# Minibinder variants against a Planococcaceae helix-turn-helix protein

The target is a helix-turn-helix domain containing protein from Planococcaceae, and the sequence used may be a single domain of it. Its binding site is a mostly helical surface with adjoining loops.

Target sequence: MNYFLFEADDHDLNLIFSEEELEVFRELWSENISVRGIAEKMSRKTSEVALLVFDHAERGLIKQRDRSLHRL

Starting minibinder, 81 residues: SPADRVASIARDELGDAFASFSLRQLNVIYAALFALGRRQPGRRRLARAFLRVMAEFVKPESRGHAERVVREFRRRFLPGE

Predicted structure:
């Protein structure tokens, strides 16, 4: 019964980001704040921030970070 | 390559989050990336990168679900595989 079909266009995510939100994301990323911490500070779902990471990583808008300096 | 970059960053950054995501949350993320790949075929690599990383972090007892997700992705994005 728990088989999922992946053709749902109506999900509970808000994937519209303002330019101001994107600036905040990039700043927090540069400060080595974890993805969970970024979501908390932006008042966004961790899943929404995860999708933003996928988008920006693909576009080359963020770079891999030094994980030894991760902040919350 | 962009796909390798995405997978590398996602592995480093989202491992803890993937370990804590419910199967429903993982399906929602995948569904969003799948829908994006339907609208912008050049970005189908994102759903593939997600599945690569998700398979690494899904708990063993949930492995059957992860395999169904991968099978459905292949069926919808990569017909003939």
């Amino acid at each position: 019964m728990n088989y999922f079909l992946f053709e749902a266009d109506d999900h509970d995510l808000n994937l519209i980001f303002s330019e101001e939100e994107l600036e905040v994301f990039r700043e927090l990323w540069s400060e080595n704040i974890s993805v969970r911490g970024i979501a908390e500070k932006m008042s966004r779902k961790t899943s929404e921030v995860a999708l933003l990471v996928f988008d920006h990583a693909e576009r080359g808008l963020i770079k891999q970070r030094d994980r030894s300096l991760h902040r919350l | 390559s962009p796909a390798d970059r995405v997978a590398s960053i996602a592995r480093d950054e989202l491992g803890d989050a993937f370990a804590s995501f419910s199967l429903r949350q993982l399906n929602v993320i995948y569904a969003a990336l799948f829908a994006l790949g339907r609208r912008q075929p050049g970005r189908r690599r994102l759903a593939r990168a997600f599945l690569r990383v998700m398979a690494e972090f899904v708990k063993p007892e949930s492995r059957g679900h992860a395999e169904r997700v991968v099978r459905e992705f292949r069926r919808r994005f990569l017909p003939g595989e």

All structures and binding effects described here come from computation, not experiment. Each mutant is made from, and compared with, the best design so far, called the baseline.

1. V28N, in binder helix 2, makes the modelled interaction much stronger. Val28 touches only target Leu13, whereas Asn28 lies against His11, Asp12 and Leu13 and hydrogen-bonds to the backbone of that Asp12. A polar side chain probably suits this loop because it can pair with groups that valine cannot. Binder Leu36 also gains contact with target Phe54, and binder Arg38 forms a salt bridge with target Asp9. This mutant becomes the baseline.

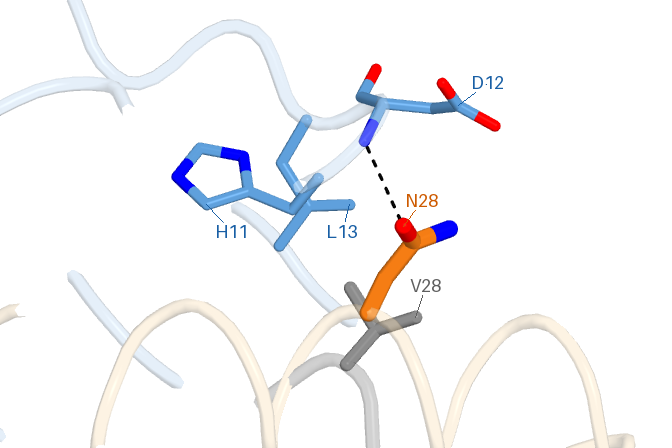
V28N beside target His11, Asp12 and Leu13, with the old side chain in gray, the new one in orange and target residues in blue. These views use one predicted model apiece and draw its polar contacts as dashes; only those that persist from model to model count as bonds in the text.

2. With F50H, in helix 3, the modelled interaction gets much weaker. Both rings contact target Phe54, but histidine is smaller and more polar, and is likely a poorer partner for that hydrophobic side chain. Binder Leu14 also loses contact with target Val53. The baseline keeps Phe50.

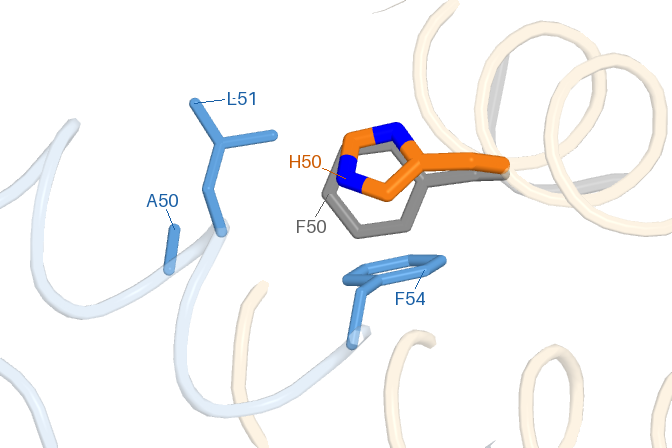
F50H with target Ala50, Leu51 and Phe54.

3. A17L, in helix 1, strengthens the modelled interaction. Ala17 scarcely reaches target Arg36 and Thr46, while leucine rests against both, plausibly filling space beside their nonpolar portions. Binder Ala31, His65 and Glu72 gain contacts with target His11, Phe4 and Phe6, respectively, and binder Phe21 leaves target Ser47. The mutation is carried forward.

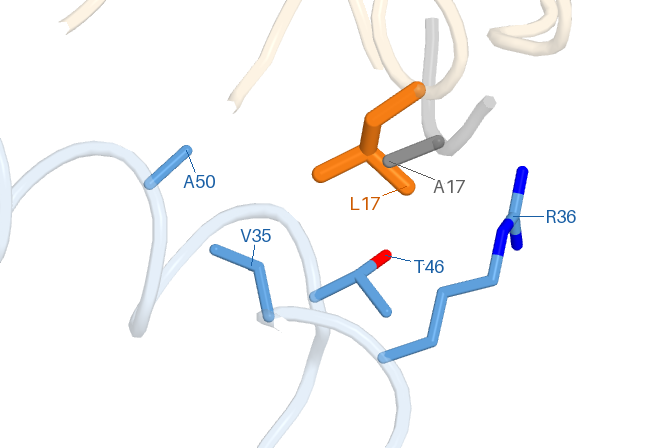
A17L with target Val35, Arg36, Thr46 and Ala50.

4. L17K, at the same position, weakens the modelled interaction sharply. Lysine still touches target Thr46, but it replaces the packing against target Arg36 with a nearby positive charge, which suggests repulsion. The binder shifts, losing the hydrogen bonds from its Ser8 and Ser20 to target Gln64 and Arg36, along with its Leu14 contact with target Val53. Leu17 stays.

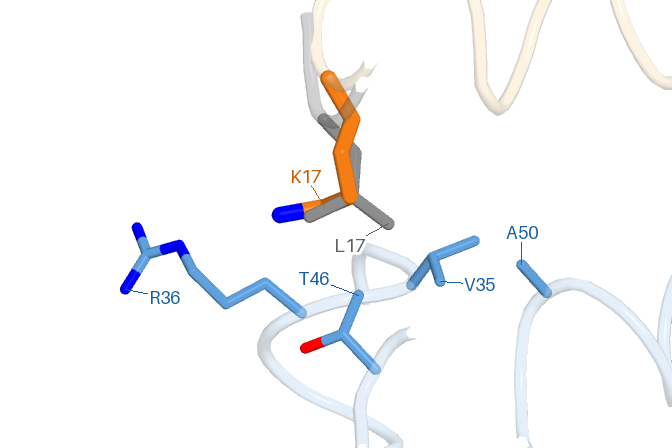
L17K with target Val35, Arg36, Thr46 and Ala50.

5. S20E, in helix 1, leaves the modelled interaction about the same. A salt bridge to target Arg36 replaces serine's hydrogen bond to that residue. The cost of drawing charged groups out of water may offset their attraction. The baseline retains Ser20.

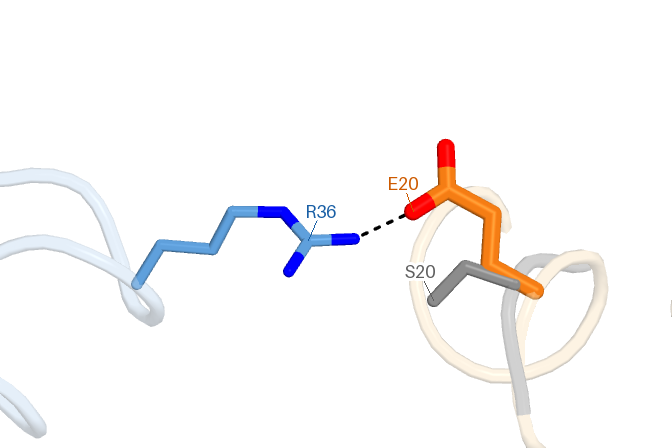
S20E with target Arg36.

6. R76Y, in helix 4, has little effect on the modelled interaction. Arg76 only grazes target Phe6, whereas tyrosine settles against target Phe4. Binder Phe34 gains contact with Phe4 as binder His65 loses it, so contacts here may be traded more than added. The mutation is not kept.

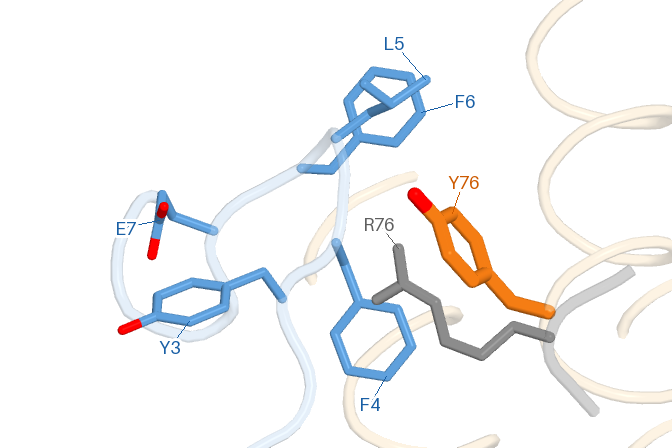
R76Y with target Tyr3, Phe4, Leu5, Phe6 and Glu7.

7. After L36Y, in helix 2, the modelled interaction is essentially unchanged. Tyrosine preserves leucine's contact with target Phe54 and extends to hydrogen-bond with target Glu58. Binder Arg43 meanwhile loses its salt bridge to target Asp55, which may cancel any gain. Leu36 remains.

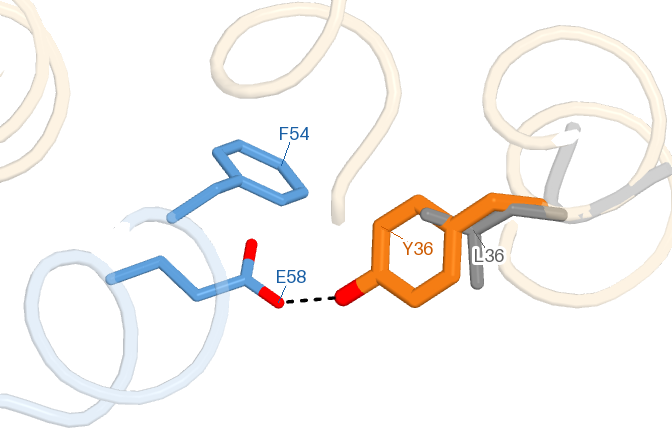
L36Y with target Phe54 and Glu58.

8. L46S, in helix 3, gives a stronger modelled interaction. Serine touches target Phe54 and Glu58, as leucine does, and adds a hydrogen bond to Glu58. Binder Pro2 now meets Glu58 too, and binder Asn28 gains a hydrogen bond to the side chain of target Asp12. Either the new bonds or relief of crowding could account for the gain. This mutant is the new baseline.

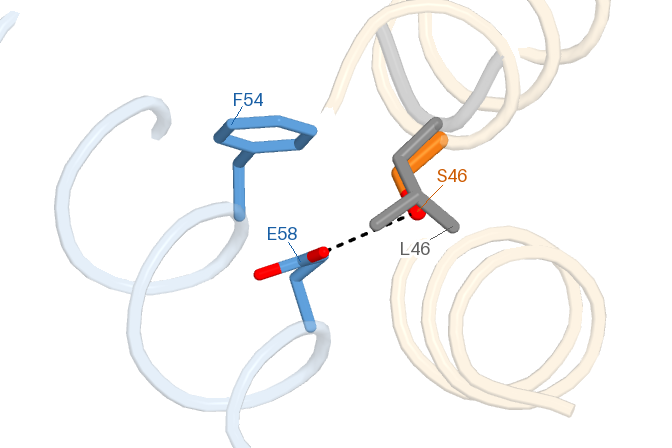
L46S with target Phe54 and Glu58.

9. With I9M, in helix 1, the modelled interaction holds steady. Methionine keeps isoleucine's contacts with target Trp29, Ala57 and Gln64 and reaches on to Ile62 and Lys63, while binder Phe21 loses target Thr46. Isoleucine seems to supply the useful packing already, and it is retained.

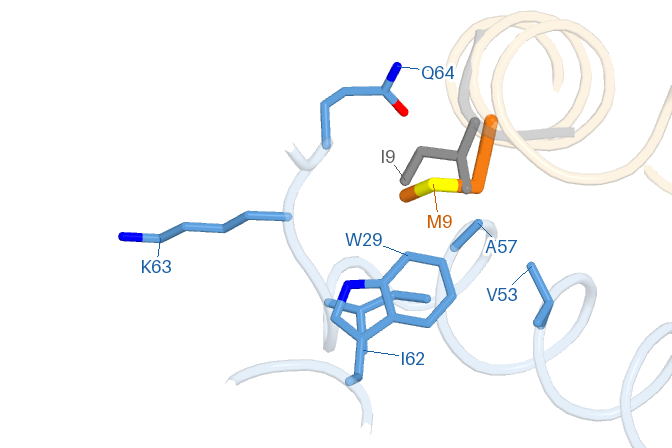
I9M with target Trp29, Val53, Ala57, Ile62, Lys63 and Gln64.

10. R76E reverses a charge in helix 4 and makes no appreciable difference to the modelled interaction. Arginine's marginal contact with target Leu5 and Phe6 gives way to no persistent contact at all. Together with the tyrosine result, this suggests a peripheral position. The baseline is unchanged.

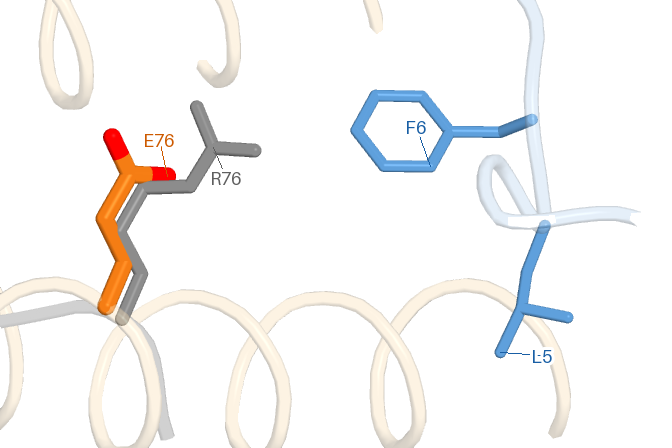
R76E with target Leu5 and Phe6.

11. E72L, also in helix 4, neither strengthens nor weakens the modelled interaction noticeably. Glu72 lies against target Leu5 and Phe6, but leucine, although hydrophobic like them, makes no stable target contact. Those contacts therefore appear to contribute little. Glu72 stays.

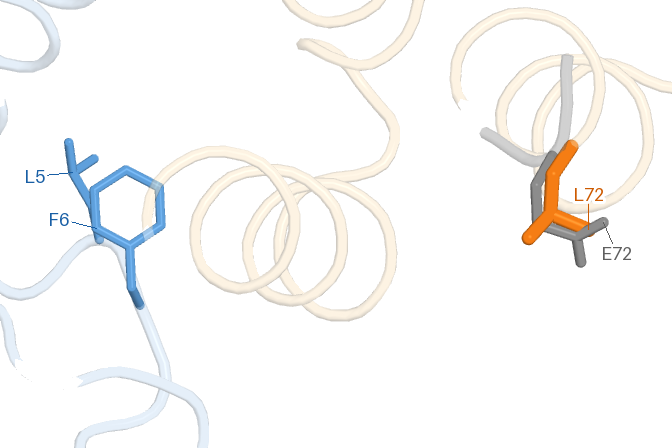
E72L with target Leu5 and Phe6.

12. R43N, in the loop before helix 3, yields a modelled interaction of similar strength. Arg43 forms salt bridges with target Asp55 and Glu58, whereas asparagine only brushes Glu58. Binder Ser8 also loses a hydrogen bond to target Gln64. The contacts do not explain why these losses are tolerated, although salt bridges exposed to water often add little. The mutation is not adopted.

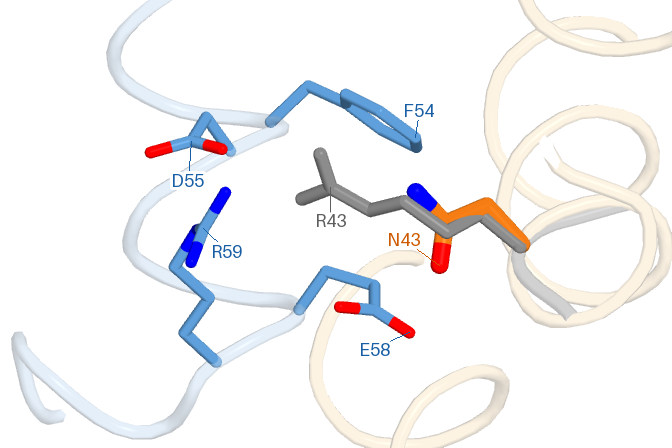
R43N with target Phe54, Asp55, Glu58 and Arg59.

13. S46V, in helix 3, leaves the modelled interaction level with the baseline. Valine keeps the contacts with target Phe54 and Glu58 but cannot make serine's hydrogen bond. The earlier gain over leucine is thus more likely due to smaller size than to that bond. Ser46 is retained.

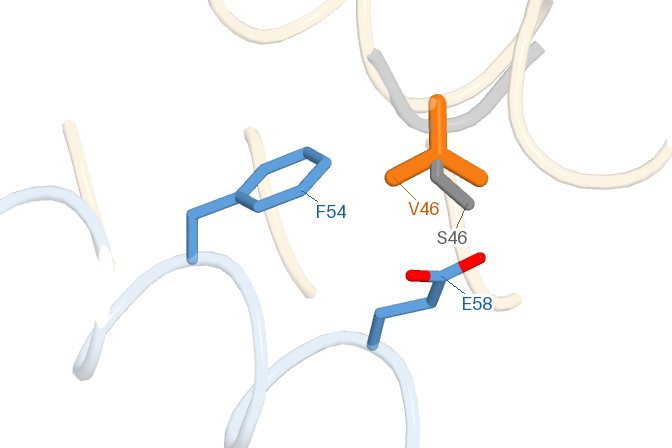
S46V with target Phe54 and Glu58.

14. With S20T, in helix 1, the modelled interaction hardly moves. Threonine hydrogen-bonds to target Arg36 just as serine does, and its extra methyl group finds no new partner. The baseline keeps serine.

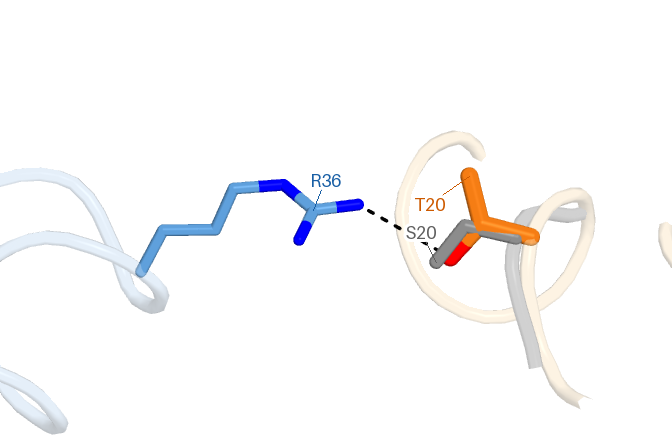
S20T with target Arg36.

15. D12Q, in binder helix 1, produces no clear change in the modelled interaction. Glutamine preserves aspartate's hydrogen bond to target Gln64, lies against target Gln64 and Arg67, and bonds to the backbone of target Arg65. Binder Ser8 loses its hydrogen bonds to Gln64, so one set of polar contacts may simply replace another. The mutation is not carried forward.

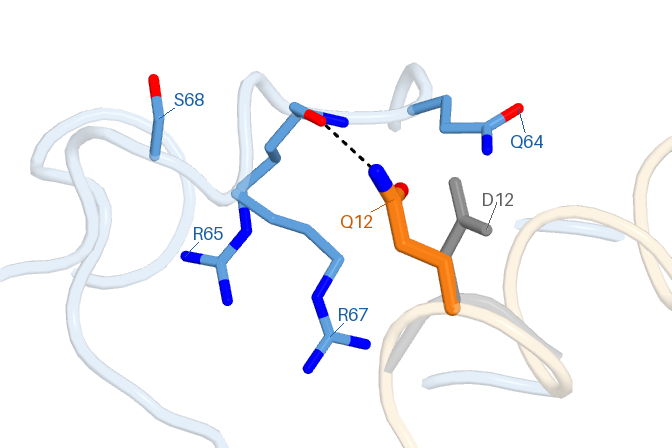
D12Q with target Gln64, Arg65, Arg67 and Ser68.

16. N28H, in helix 2, keeps the modelled interaction at about the same strength. Like asparagine, histidine touches target His11 and Leu13 and hydrogen-bonds to target Asp12. The backbone bond is lost, however, as is the contact between binder Ala31 and target His11. Either polar residue appears to suit this loop, and Asn28 stays.

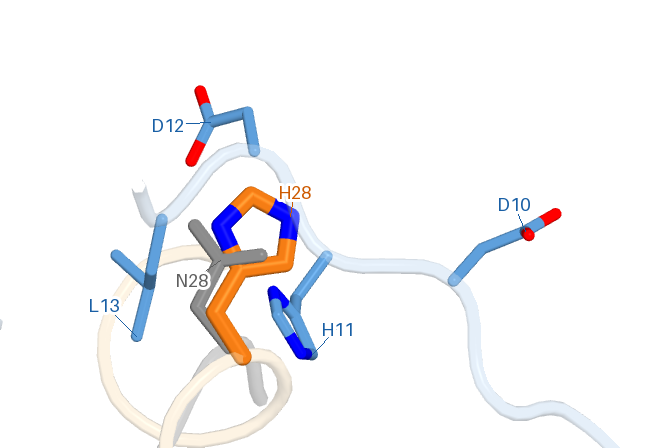
N28H with target Asp10, His11, Asp12 and Leu13.

17. P2H, at the start of helix 1, leaves the modelled interaction much as it is. Proline rests against target Glu58, and histidine adds hydrogen bonds to that residue's backbone and side chain. Competition from water may limit their value. The baseline keeps Pro2.

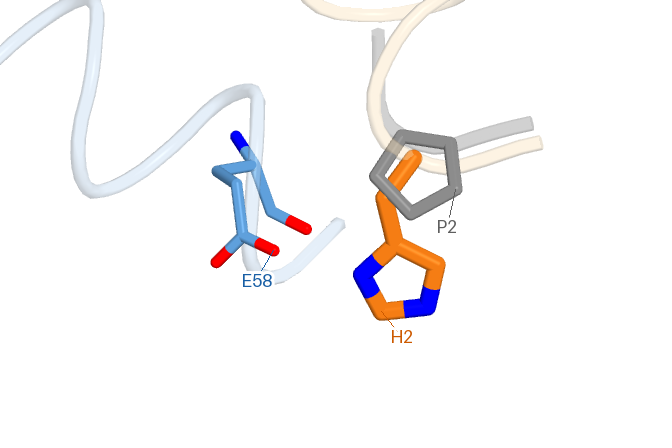
P2H with target Glu58.

The best design overall is mutant 8, V28N+A17L+L46S. Its modelled interaction is much stronger than that of the starting design, and its interface is predicted with confidence.

Final sequence: SPADRVASIARDELGDLFASFSLRQLNNIYAALFALGRRQPGRRRSARAFLRVMAEFVKPESRGHAERVVREFRRRFLPGE

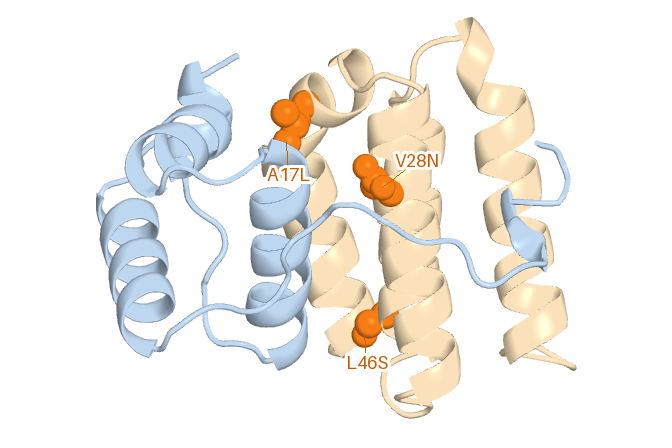
The final complex, with the target in pale blue, the binder in pale orange and the side chains of V28N+A17L+L46S as orange spheres.

Against this target, the predictions favor a hydrophobic centre around target Phe54, formed by binder Val6, Leu33, Leu36 and Phe50, with a small residue such as serine or valine at position 46. Binder Ile9, Leu14 and Ile29 extend this packing to target Trp29, Val35 and Leu51, although the last two binder positions are untested. To either side, the predictions favor leucine at position 17, against target Arg36 and Thr46, and a hydrogen-bonding asparagine or histidine at position 28, against the target loop from His11 to Leu13.

They disfavor a positive charge at binder position 17 and a polar ring in place of Phe50. Alanine at 17, valine at 28 and leucine at 46 also give weaker modelled binding. Extra polar contacts from binder positions 2, 12, 20 and 36, and the mutations tried in helix 4, bring no predicted gain.